User: My starting design is an antibody Fv against bacterial ketohydroxyglutarate aldolase, possibly just one domain of it.

Target: MVNINITVDPEHVSTVADVADALRARGMQVEQVLQMGFITGSAPDDSLPALKSVHGVQSVDEDRGYRLPPPAADIQ

Starting design: VH: QVQLVQSGAEVKKPGASVKVSCKAFGYTFTDSFIHWVRQAPGQGLEWVGWIGPEDGDTNYAQKFQGRVTMTRDTSISTAYMELSRLRSDDTAVYYCARKEIAPLYYDIWGQGTMVTVSS VL: DIQMTQSPSSVSASVGDRVTIACRASESVNNFLNWYQQRPGKAPQLLIYAASSLHSGVPSRFSGSGSGTDFTLTINSLQPEDFATYYCQQISDSPKTFGGGTKLEIK

The predicted pose of the binder on its target:
């Protein structure tokens, strides 16, 4: 399981709960659904493409706070 | 209609490398991760790693780190697994498998590629 | 890495018997647990996904249960075609580890 942050398209912020339901169906363990269009939780690392394909998802970002120091290279 | 077709059996000597191909048919190749799983004769299943075909990102089991390289060519919907510095305990059938977007499982497996490493 | 311990390693049973196969994870995998059947000389085939969901086309005599760390596959009323090896796999974390397998012999 990796920790992830979902950014919802501005056009879908009013339906953020529906986006969250679709993410759950694709294996996301949803922790928070924020009315500002952010959804937090965790998922298997190989599920990120499935989550990115959900209608209304703008981006899927892995929270790497434990392994971050430097640049875009895969140093973790 | 949906299938994964793997390259043919290989016989290699210790110290050599092998590259197995896995060609996808009947679905959008970049929508699903390809996982590689091997099975030595008479033994269980062993996960080798995955490749995300859209960006080419990979994750390998620690046992294979430094010896395995997974690549893909999206123009021909094909994933590859290359294993270097072969030894006799690398003798196995190597499978590729597609992970279904939802639900989360391997719903399509390739037919397997026998790799034999002998002197 | 999450270790998957599968038991028994083999079982001998008669047609019509009920068989239960256990799978234990070294840490929680929630419901990210699959069961596969592998016949000799063939690729594995999915039986159960998400711990308890039956894959399309799989006979209803197969069922899965459990969550977290302890899981079971149950085969009710064994048929001759159920002779195979059965594997659990966790898909929560990479590496996506398999159990050691259970060889089911029908006798």
């Amino acid at each position: 399981m990796v920790n992830i942050n979902i950014t919802v398209d501005p056009e879908h912020v009013s339906t953020v709960a529906d986006v969250a339901d679709a993410l759950r169906a694709r294996g996301m363990q949803v922790e928070q659904v924020l009315q500002m269009g952010f959804i937090t939780g965790s998922a298997p690392d190989d599920s990120l493409p499935a989550l990115k394909s959900v209608h209304g998802v703008q981006s899927v970002d892995e929270d790497r706070g434990y392994r971050l120091p430097p640049p875009a290279a895969d140093i973790q | 209609q949906v299938q994964l077709v793997q390259s043919g059996a290989e016989v290699k000597k210790p110290g050599a490398s092998v590259k197995v191909s896995c060609k996808a048919f009947g679905y959008t190749f970049t929508d699903s991760f390809i996982h590689w799983v091997r099975q030595a004769p008479g033994q269980g299943l062993e996960w080798v790693g995955w490749i995300g075909p859209e960006d080419g990102d990979t994750n390998y089991a620690q046992k294979f780190q430094g010896r395995v390289t997974m690549t893909r060519d999206t123009s021909i919907s094909t994933a590859y697994m290359e294993l270097s510095r072969l030894r006799s305990d690398d003798t196995a059938v190597y499978y590729c498998a597609r992970k279904e977007i939802a639900p989360l499982y391997y719903d399509i497996w390739g037919q397997g590629t026998m790799v034999t490493v002998s002197s | 890495d999450i270790q998957m311990t599968q038991s028994p390693s083999s079982v001998s049973a008669s047609v019509g018997d009920r068989v239960t196969i256990a799978c234990r994870a070294s840490e929680s995998v929630n419901n990210f647990l699959n069961w596969y059947q592998q016949r000799p000389g063939k690729a594995p085939q999915l039986l159960i996904y998400a711990a308890s969901s039956l894959h399309s086309g799989v006979p209803s005599r197969f069922s899965g249960s459990g969550s977290g760390t302890d899981f079971t596959l149950t085969i009710n009323s064994l048929q001759p075609e159920d002779f195979a090896t059965y594997y659990c796999q966790q898909i929560s974390d990479s590496p996506k580890t398999f159990g050691g397998g259970t060889k089911l012999e029908i006798k």

How does it sit?

Expert: All structures and outcomes here are computed rather than measured, and changes in binding reflect how each variant's predicted interface is rated. Binder residues carry H: or L: for heavy or light chain, target residues have no prefix, and numbering is sequential along each chain.

The Fv surrounds two acidic target loop residues, D45 and D46. H:W50, H:N59 and L:S94 hydrogen-bond to D45, and H:H35 to D46. L:K96 forms salt bridges with both, and H:K99 with D46. On one flank, H:F33 and H:I101 rest against P49 and A50, respectively. On the other, L:F32 covers M1, G27, Q29 and P44, while L:S92 and L:D93 hydrogen-bond to M1's backbone.

User: In the first round, is H:W50H a tighter or a looser binder?

Expert: Looser, as predicted. The CDR-H2 tryptophan lies against both aspartates, and with histidine no reliable pose emerges. The smaller ring may cover them too poorly.

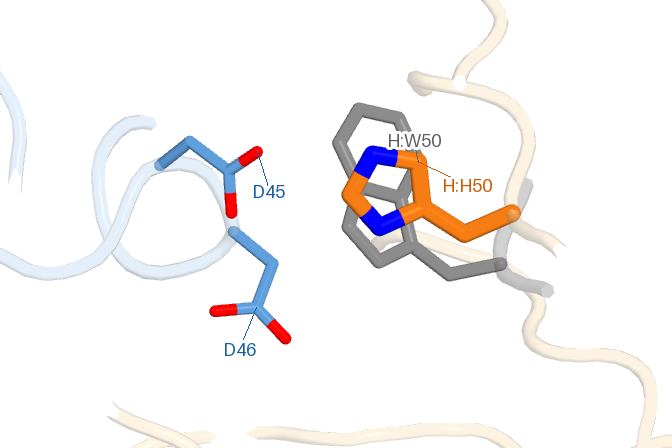
H:W50H beside target D45 and D46, with the old side chain gray, the new one orange and target residues blue. These views use one predicted model apiece and draw its polar contacts as dashes; some don't hold up in repeat predictions, and the text doesn't count them.

User: Does L:K96R leave affinity intact?

Expert: No, predicted affinity drops. This CDR-L3 lysine pairs with D45 and D46, and arginine leaves the pose uncertain despite keeping the charge. Shape probably matters too, since arginine's tip is broader and flatter.

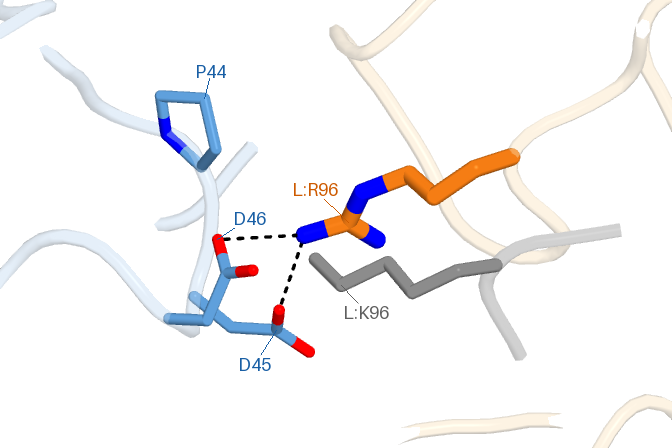
L:K96R near target P44, D45 and D46.

User: Is H:W50Y with H:G52Y deleterious to binding?

Expert: No, the pair is predicted to be advantageous and becomes the running best. H:Y50 preserves tryptophan's hydrogen bond to D45 and its contact with both aspartates. Also in CDR-H2, H:Y52 reaches P49, where glycine has no steady contact, although H:H35 stops packing against D46. Aromatic rings fit well against proline, which may explain the gain, but neither mutation is tested alone.

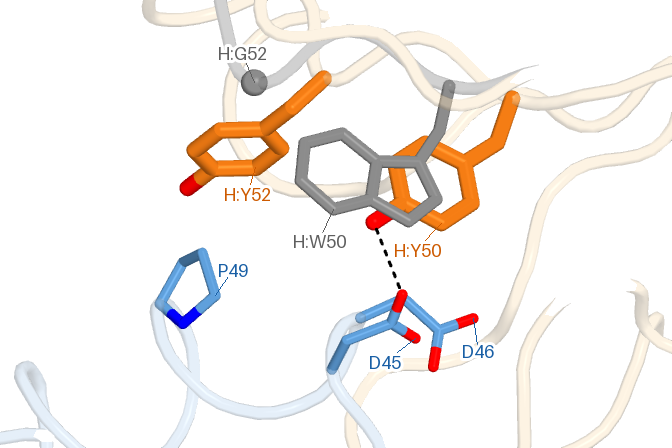
H:W50Y and H:G52Y with target D45, D46 and P49.

User: How does L:N30Y affect the thermodynamic favorability of binding?

Expert: It goes up in the prediction, and the mutation joins the running best. Asparagine at this CDR-L1 position only grazes M1 and Q29, whereas tyrosine nestles against both. Its broad ring plausibly buries more of these flexible side chains.

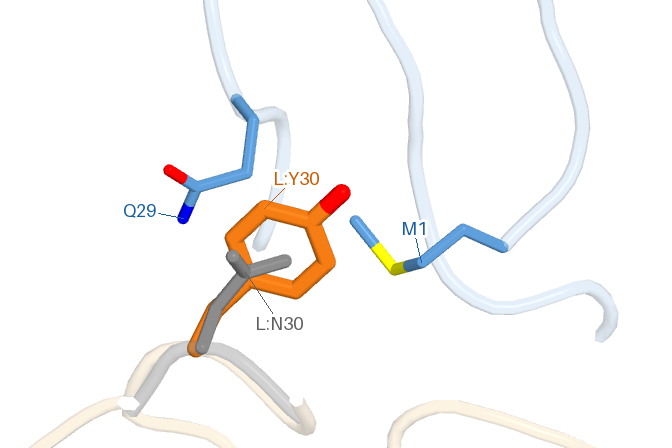
L:N30Y beside target M1 and Q29.

User: Up, down, or flat: binding after H:Y50W, H:Y52D, L:I91L and L:S92L?

Expert: Far down, by prediction, with no dependable pose. The ring against P49 gives way to a negative charge near an acidic patch, and leucine adds bulk beside M1. Either could hurt, and the change at L:I91, which only brushes P44, cannot be judged separately.

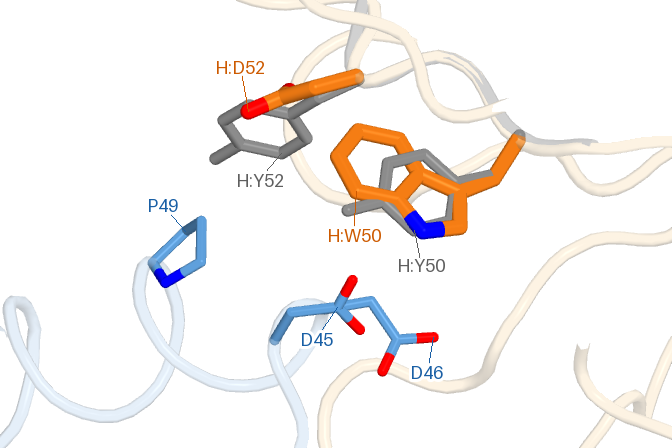
H:Y50W and H:Y52D laid onto the earlier design's pose, with target D45, D46 and P49.

User: Relative to the running best, is L:S92M tighter or looser?

Expert: It is modelled as looser. Methionine still touches M1, but the backbone-to-backbone hydrogen bond disappears, as does L:Y30's packing against M1. A longer side chain seems to disturb how the target's first residue sits against CDR-L3.

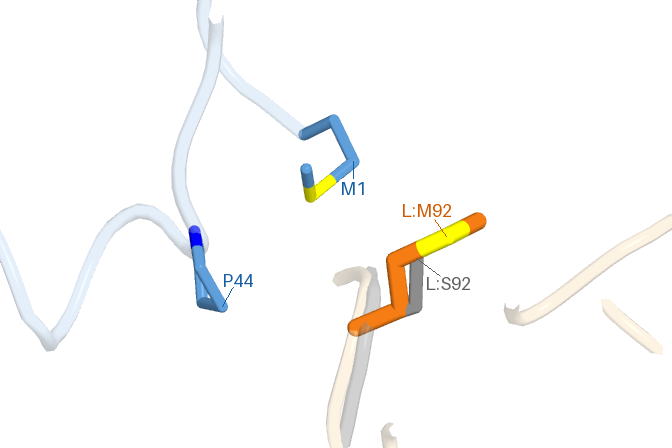
L:S92M near target M1 and P44, with the old binder laid onto the new pose.

User: Do H:Y50R, H:A102M, L:Y30N and L:S92V leave affinity intact?

Expert: No, computed affinity drops sharply, and the placement becomes unreliable. The tyrosines against the aspartates and against M1 and Q29 are gone, while larger residues replace H:A102 by R26 and L:S92 by M1. Lost aromatic packing and crowding may both contribute.

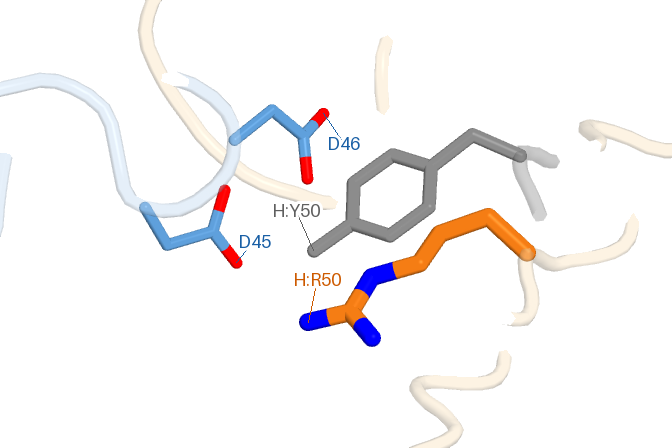
H:Y50R beside target D45 and D46.

User: Is combining H:K99Y, H:I101F, L:S92F and L:K96N deleterious?

Expert: Yes, it is predicted to be severely so, with no trustworthy pose. Removing both lysines strips the aspartates of their charge partners, a likely cost. New rings at the positions facing A50 and M1 may also be hard to accommodate.

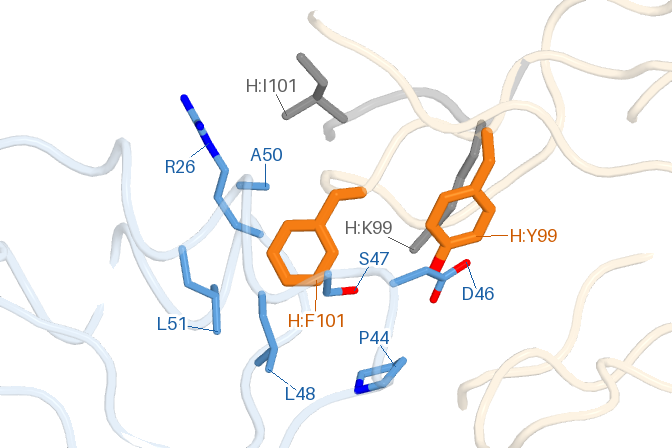
H:I101F and H:K99Y laid onto the earlier design's pose, with target residues including D46, S47 and A50.

User: How does the favorability of binding respond to H:F33K, H:K99Y, H:L104E and L:K96R?

Expert: It falls steeply in the prediction, and the new contacts are unclear. CDR-H1 loses its ring against D46 and P49, and both salt-bridging lysines change. H:L104, lightly touching R26, G27 and S47, becomes an acid that the nearby aspartates might repel.

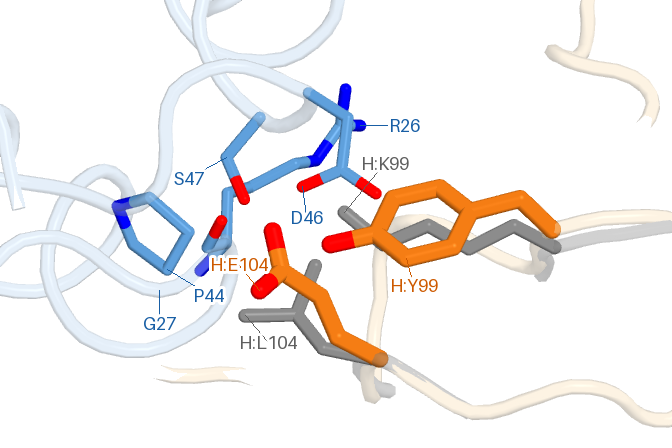
H:L104E and H:K99Y laid onto the earlier design's pose, with target R26, G27, P44, D46 and S47.

User: Up, down, or flat after L:Y30M, L:F32M, L:S92F and L:D93V?

Expert: Predicted binding is far down, without a settled pose. Both CDR-L1 rings around M1 and Q29 become flexible chains, and both residues hydrogen-bonding to M1 change. This probably dismantles the niche that holds M1.

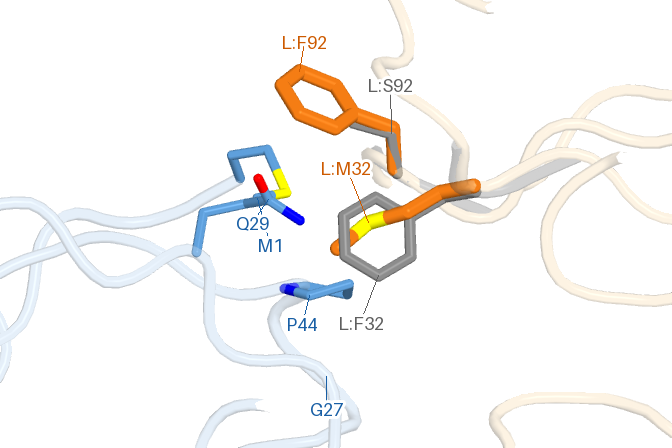
L:F32M and L:S92F laid onto the earlier design's pose, with target M1, G27, Q29 and P44.

User: Is the variant with H:Y50R, H:Y52W, L:F32Y and L:K96N tighter or looser?

Expert: Looser, according to the prediction. L:Y32 adds hydrogen bonds to Q29 and G27's backbone, H:W52 stays against P49, and H:L104 reaches P44. However, H:R50 trades tyrosine's contacts for a D46 salt bridge, L:N96 merely skims D46, and H:K99 loses its hydrogen bond to D46's backbone. Reduced support for D45 may outweigh the additions.

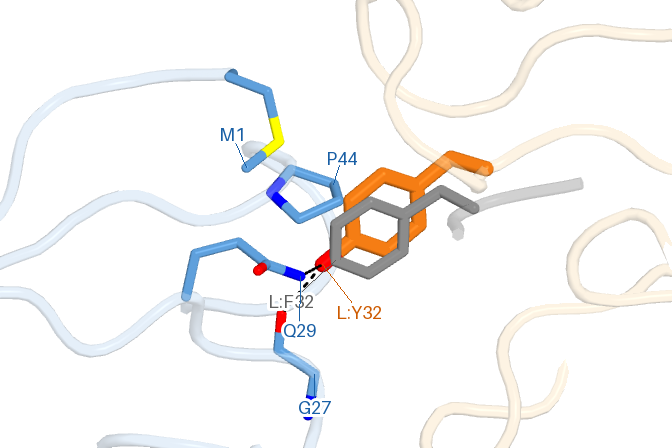
L:F32Y among target M1, G27, Q29 and P44.

User: Is affinity intact with H:F33Y, H:Y50W, H:K99R and L:I91V?

Expert: No, it is expected to drop. H:Y33 adds a hydrogen bond to D45's backbone, and L:V91 stays marginal. H:W50 loses tyrosine's D45 hydrogen bond and D46 packing, while H:R99 keeps the D46 salt bridge but not the backbone bond. Even conservative swaps seem able to upset the fit around this loop.

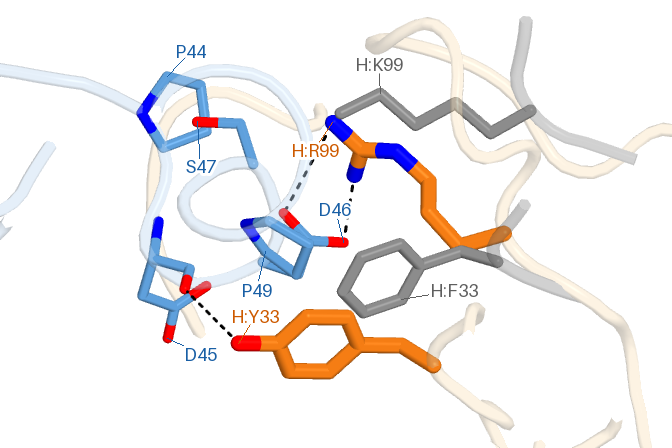
H:F33Y and H:K99R with target residues including D45, D46 and P49.

User: Are H:K99S, H:I101V, L:N31S and L:S92Y deleterious together?

Expert: Yes, strongly so in the prediction, which yields no convincing pose. The CDR-H3 side chains facing D46 and A50 shorten, a positive charge goes, and a ring arrives beside M1. L:N31 has only glancing contact with Q29, so its mutation may matter less.

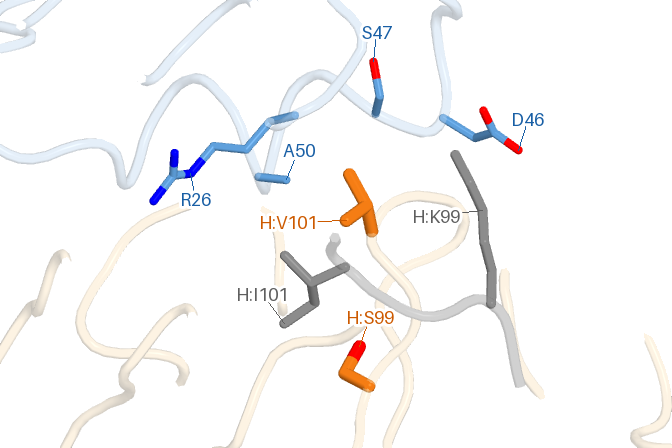
H:I101V and H:K99S near target R26, D46, S47 and A50.

User: What do H:P103E, L:H55Y, L:I91S and L:S92A do to the favorability of binding?

Expert: Computed favorability goes up, and all four enter the running best. L:A92 keeps serine's backbone hydrogen bond and packing with M1, so the hydroxyl appears dispensable. L:S91 only brushes P44 and D46, and positions H:103 and L:55 have no steady contact before or after.

Elsewhere, H:I101 gains packing against P49 and H:L104 against P44. CDR-H3 may settle differently, but the contacts do not reveal which mutation is responsible.

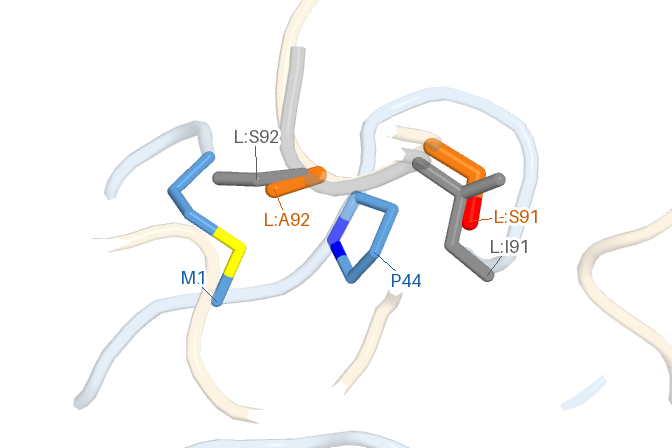
L:S92A and L:I91S beside target M1 and P44.

User: Up, down, or flat: binding after H:Y52W and H:K99R?

Expert: Far down, as modelled. Tryptophan still meets P49. Arginine retains lysine's packing and backbone hydrogen bond at D46, and makes a salt bridge that H:K99 lacks in the current running best. These contacts do not explain the loss.

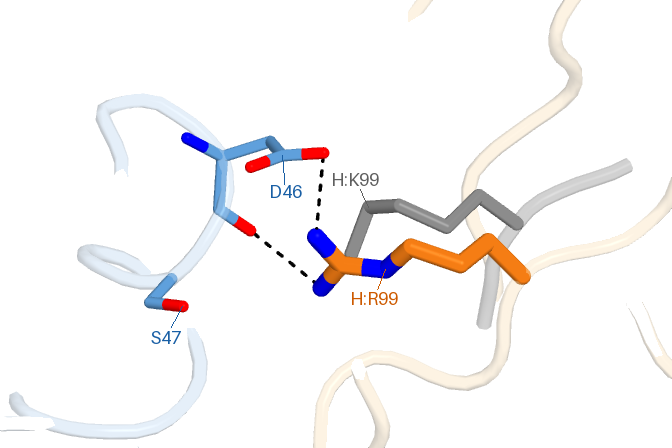
H:K99R beside target D46 and S47.

User: Do H:Y50W, H:Y52P, L:Y30S and L:S91Y make a tighter or a looser binder?

Expert: A much looser one is predicted. H:W50 touches D46 but lets go of D45, and H:P52 no longer reaches P49. L:S30 exchanges packing against M1 and Q29 for a Q29 hydrogen bond, while L:Y91 remains peripheral. Losing aromatic cover on both flanks is a plausible cause.

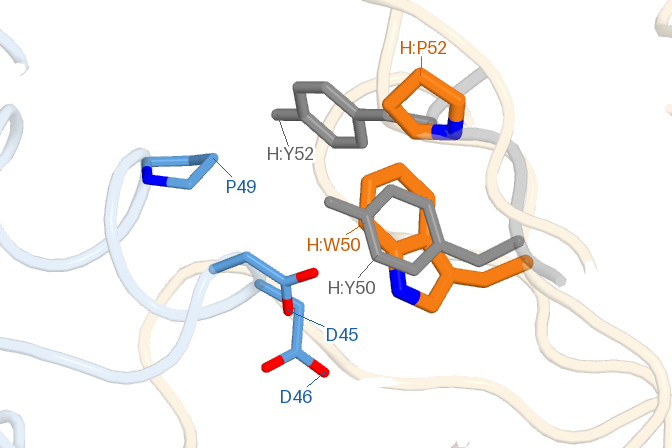
H:Y50W and H:Y52P with target D45, D46 and P49.

User: Do H:Y50W, L:Y30N, L:S53N and L:K96R preserve affinity?

Expert: No, predicted affinity falls. H:W50 and L:R96 keep their predecessors' contacts, yet H:N59 and L:S94 lose their hydrogen bonds to D45, perhaps displaced by larger neighbors. L:N30 offers a Q29 hydrogen bond in place of tyrosine's packing, and position L:53 stays out of steady contact.

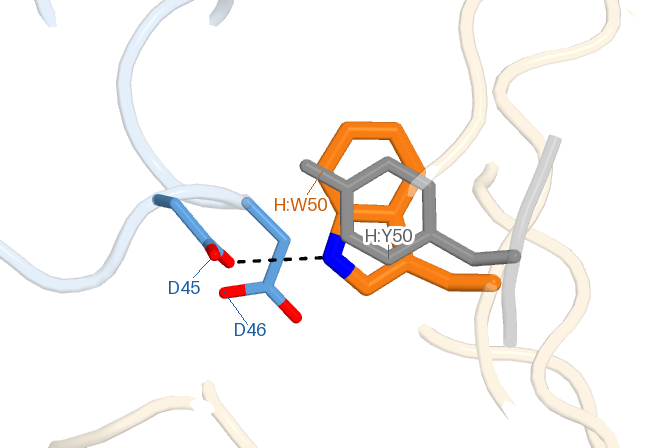
H:Y50W beside target D45 and D46.

User: Is L:F32Q with L:D93M deleterious?

Expert: Yes, it is predicted to weaken binding. L:Q32 keeps P44 and hydrogen-bonds to G27's backbone, but gives up the ring's packing against M1 and G27. L:M93 loses aspartate's hydrogen bond to M1's backbone. Both changes suggest a poorer hold on M1.

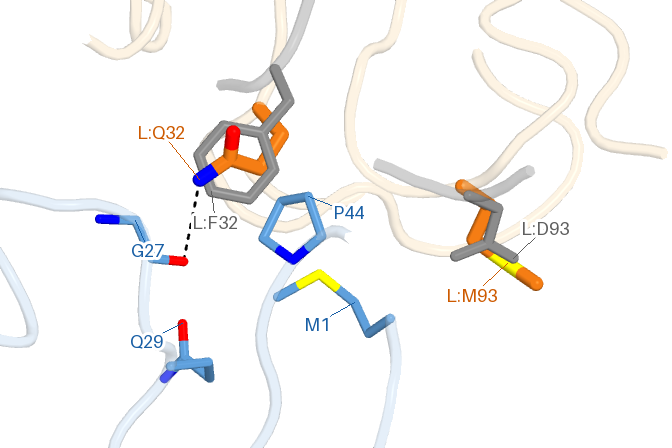
L:F32Q and L:D93M with target M1, G27, Q29 and P44.

User: Which design is best overall?

Expert: The one carrying H:W50Y, H:G52Y, H:P103E, L:N30Y, L:H55Y, L:I91S and L:S92A. Its interface is confidently modelled, and its predicted binding is far better than the starting design's.

Final design: VH: QVQLVQSGAEVKKPGASVKVSCKAFGYTFTDSFIHWVRQAPGQGLEWVGYIYPEDGDTNYAQKFQGRVTMTRDTSISTAYMELSRLRSDDTAVYYCARKEIAELYYDIWGQGTMVTVSS VL: DIQMTQSPSSVSASVGDRVTIACRASESVYNFLNWYQQRPGKAPQLLIYAASSLYSGVPSRFSGSGSGTDFTLTINSLQPEDFATYYCQQSADSPKTFGGGTKLEIK

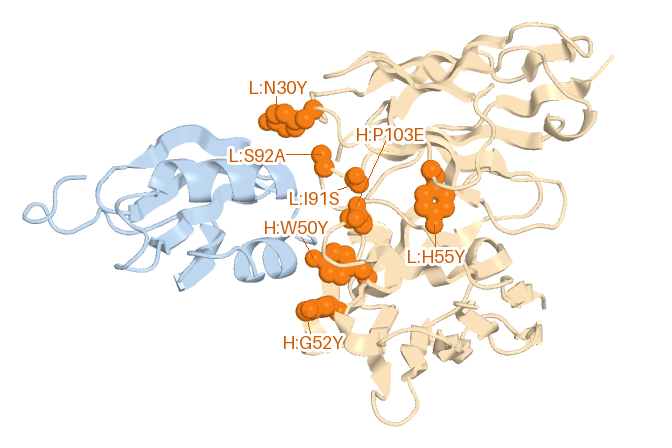
The whole final complex, with the target pale blue, the binder pale orange and side chains that differ from the start as orange spheres.

User: What does this target want from a binder?

Expert: The predictions favor a closely fitted polar site around target D45 and D46: lysines at L:96 and H:99, tyrosine at H:50, and hydrogen bonds from H:H35, H:N59 and L:S94.

They also favor aromatic and nonpolar cover on either side. H:F33, H:Y52 and H:I101 meet the helix bearing P49 and A50, H:L104 meets P44, and L:Y30 and L:F32 enclose M1 and the surface nearby. M1's backbone is best served by L:D93 and a small residue, alanine or serine, at L:92.

The changes to avoid, on single-mutation evidence, are histidine at H:50, arginine at L:96 and methionine at L:92. Other bulky residues at L:92, replacements for H:K99 and removal of the flanking rings also fare poorly, though they appear only in combinations. An added hydrogen bond or salt bridge does not ensure better predicted binding, especially when existing packing is lost.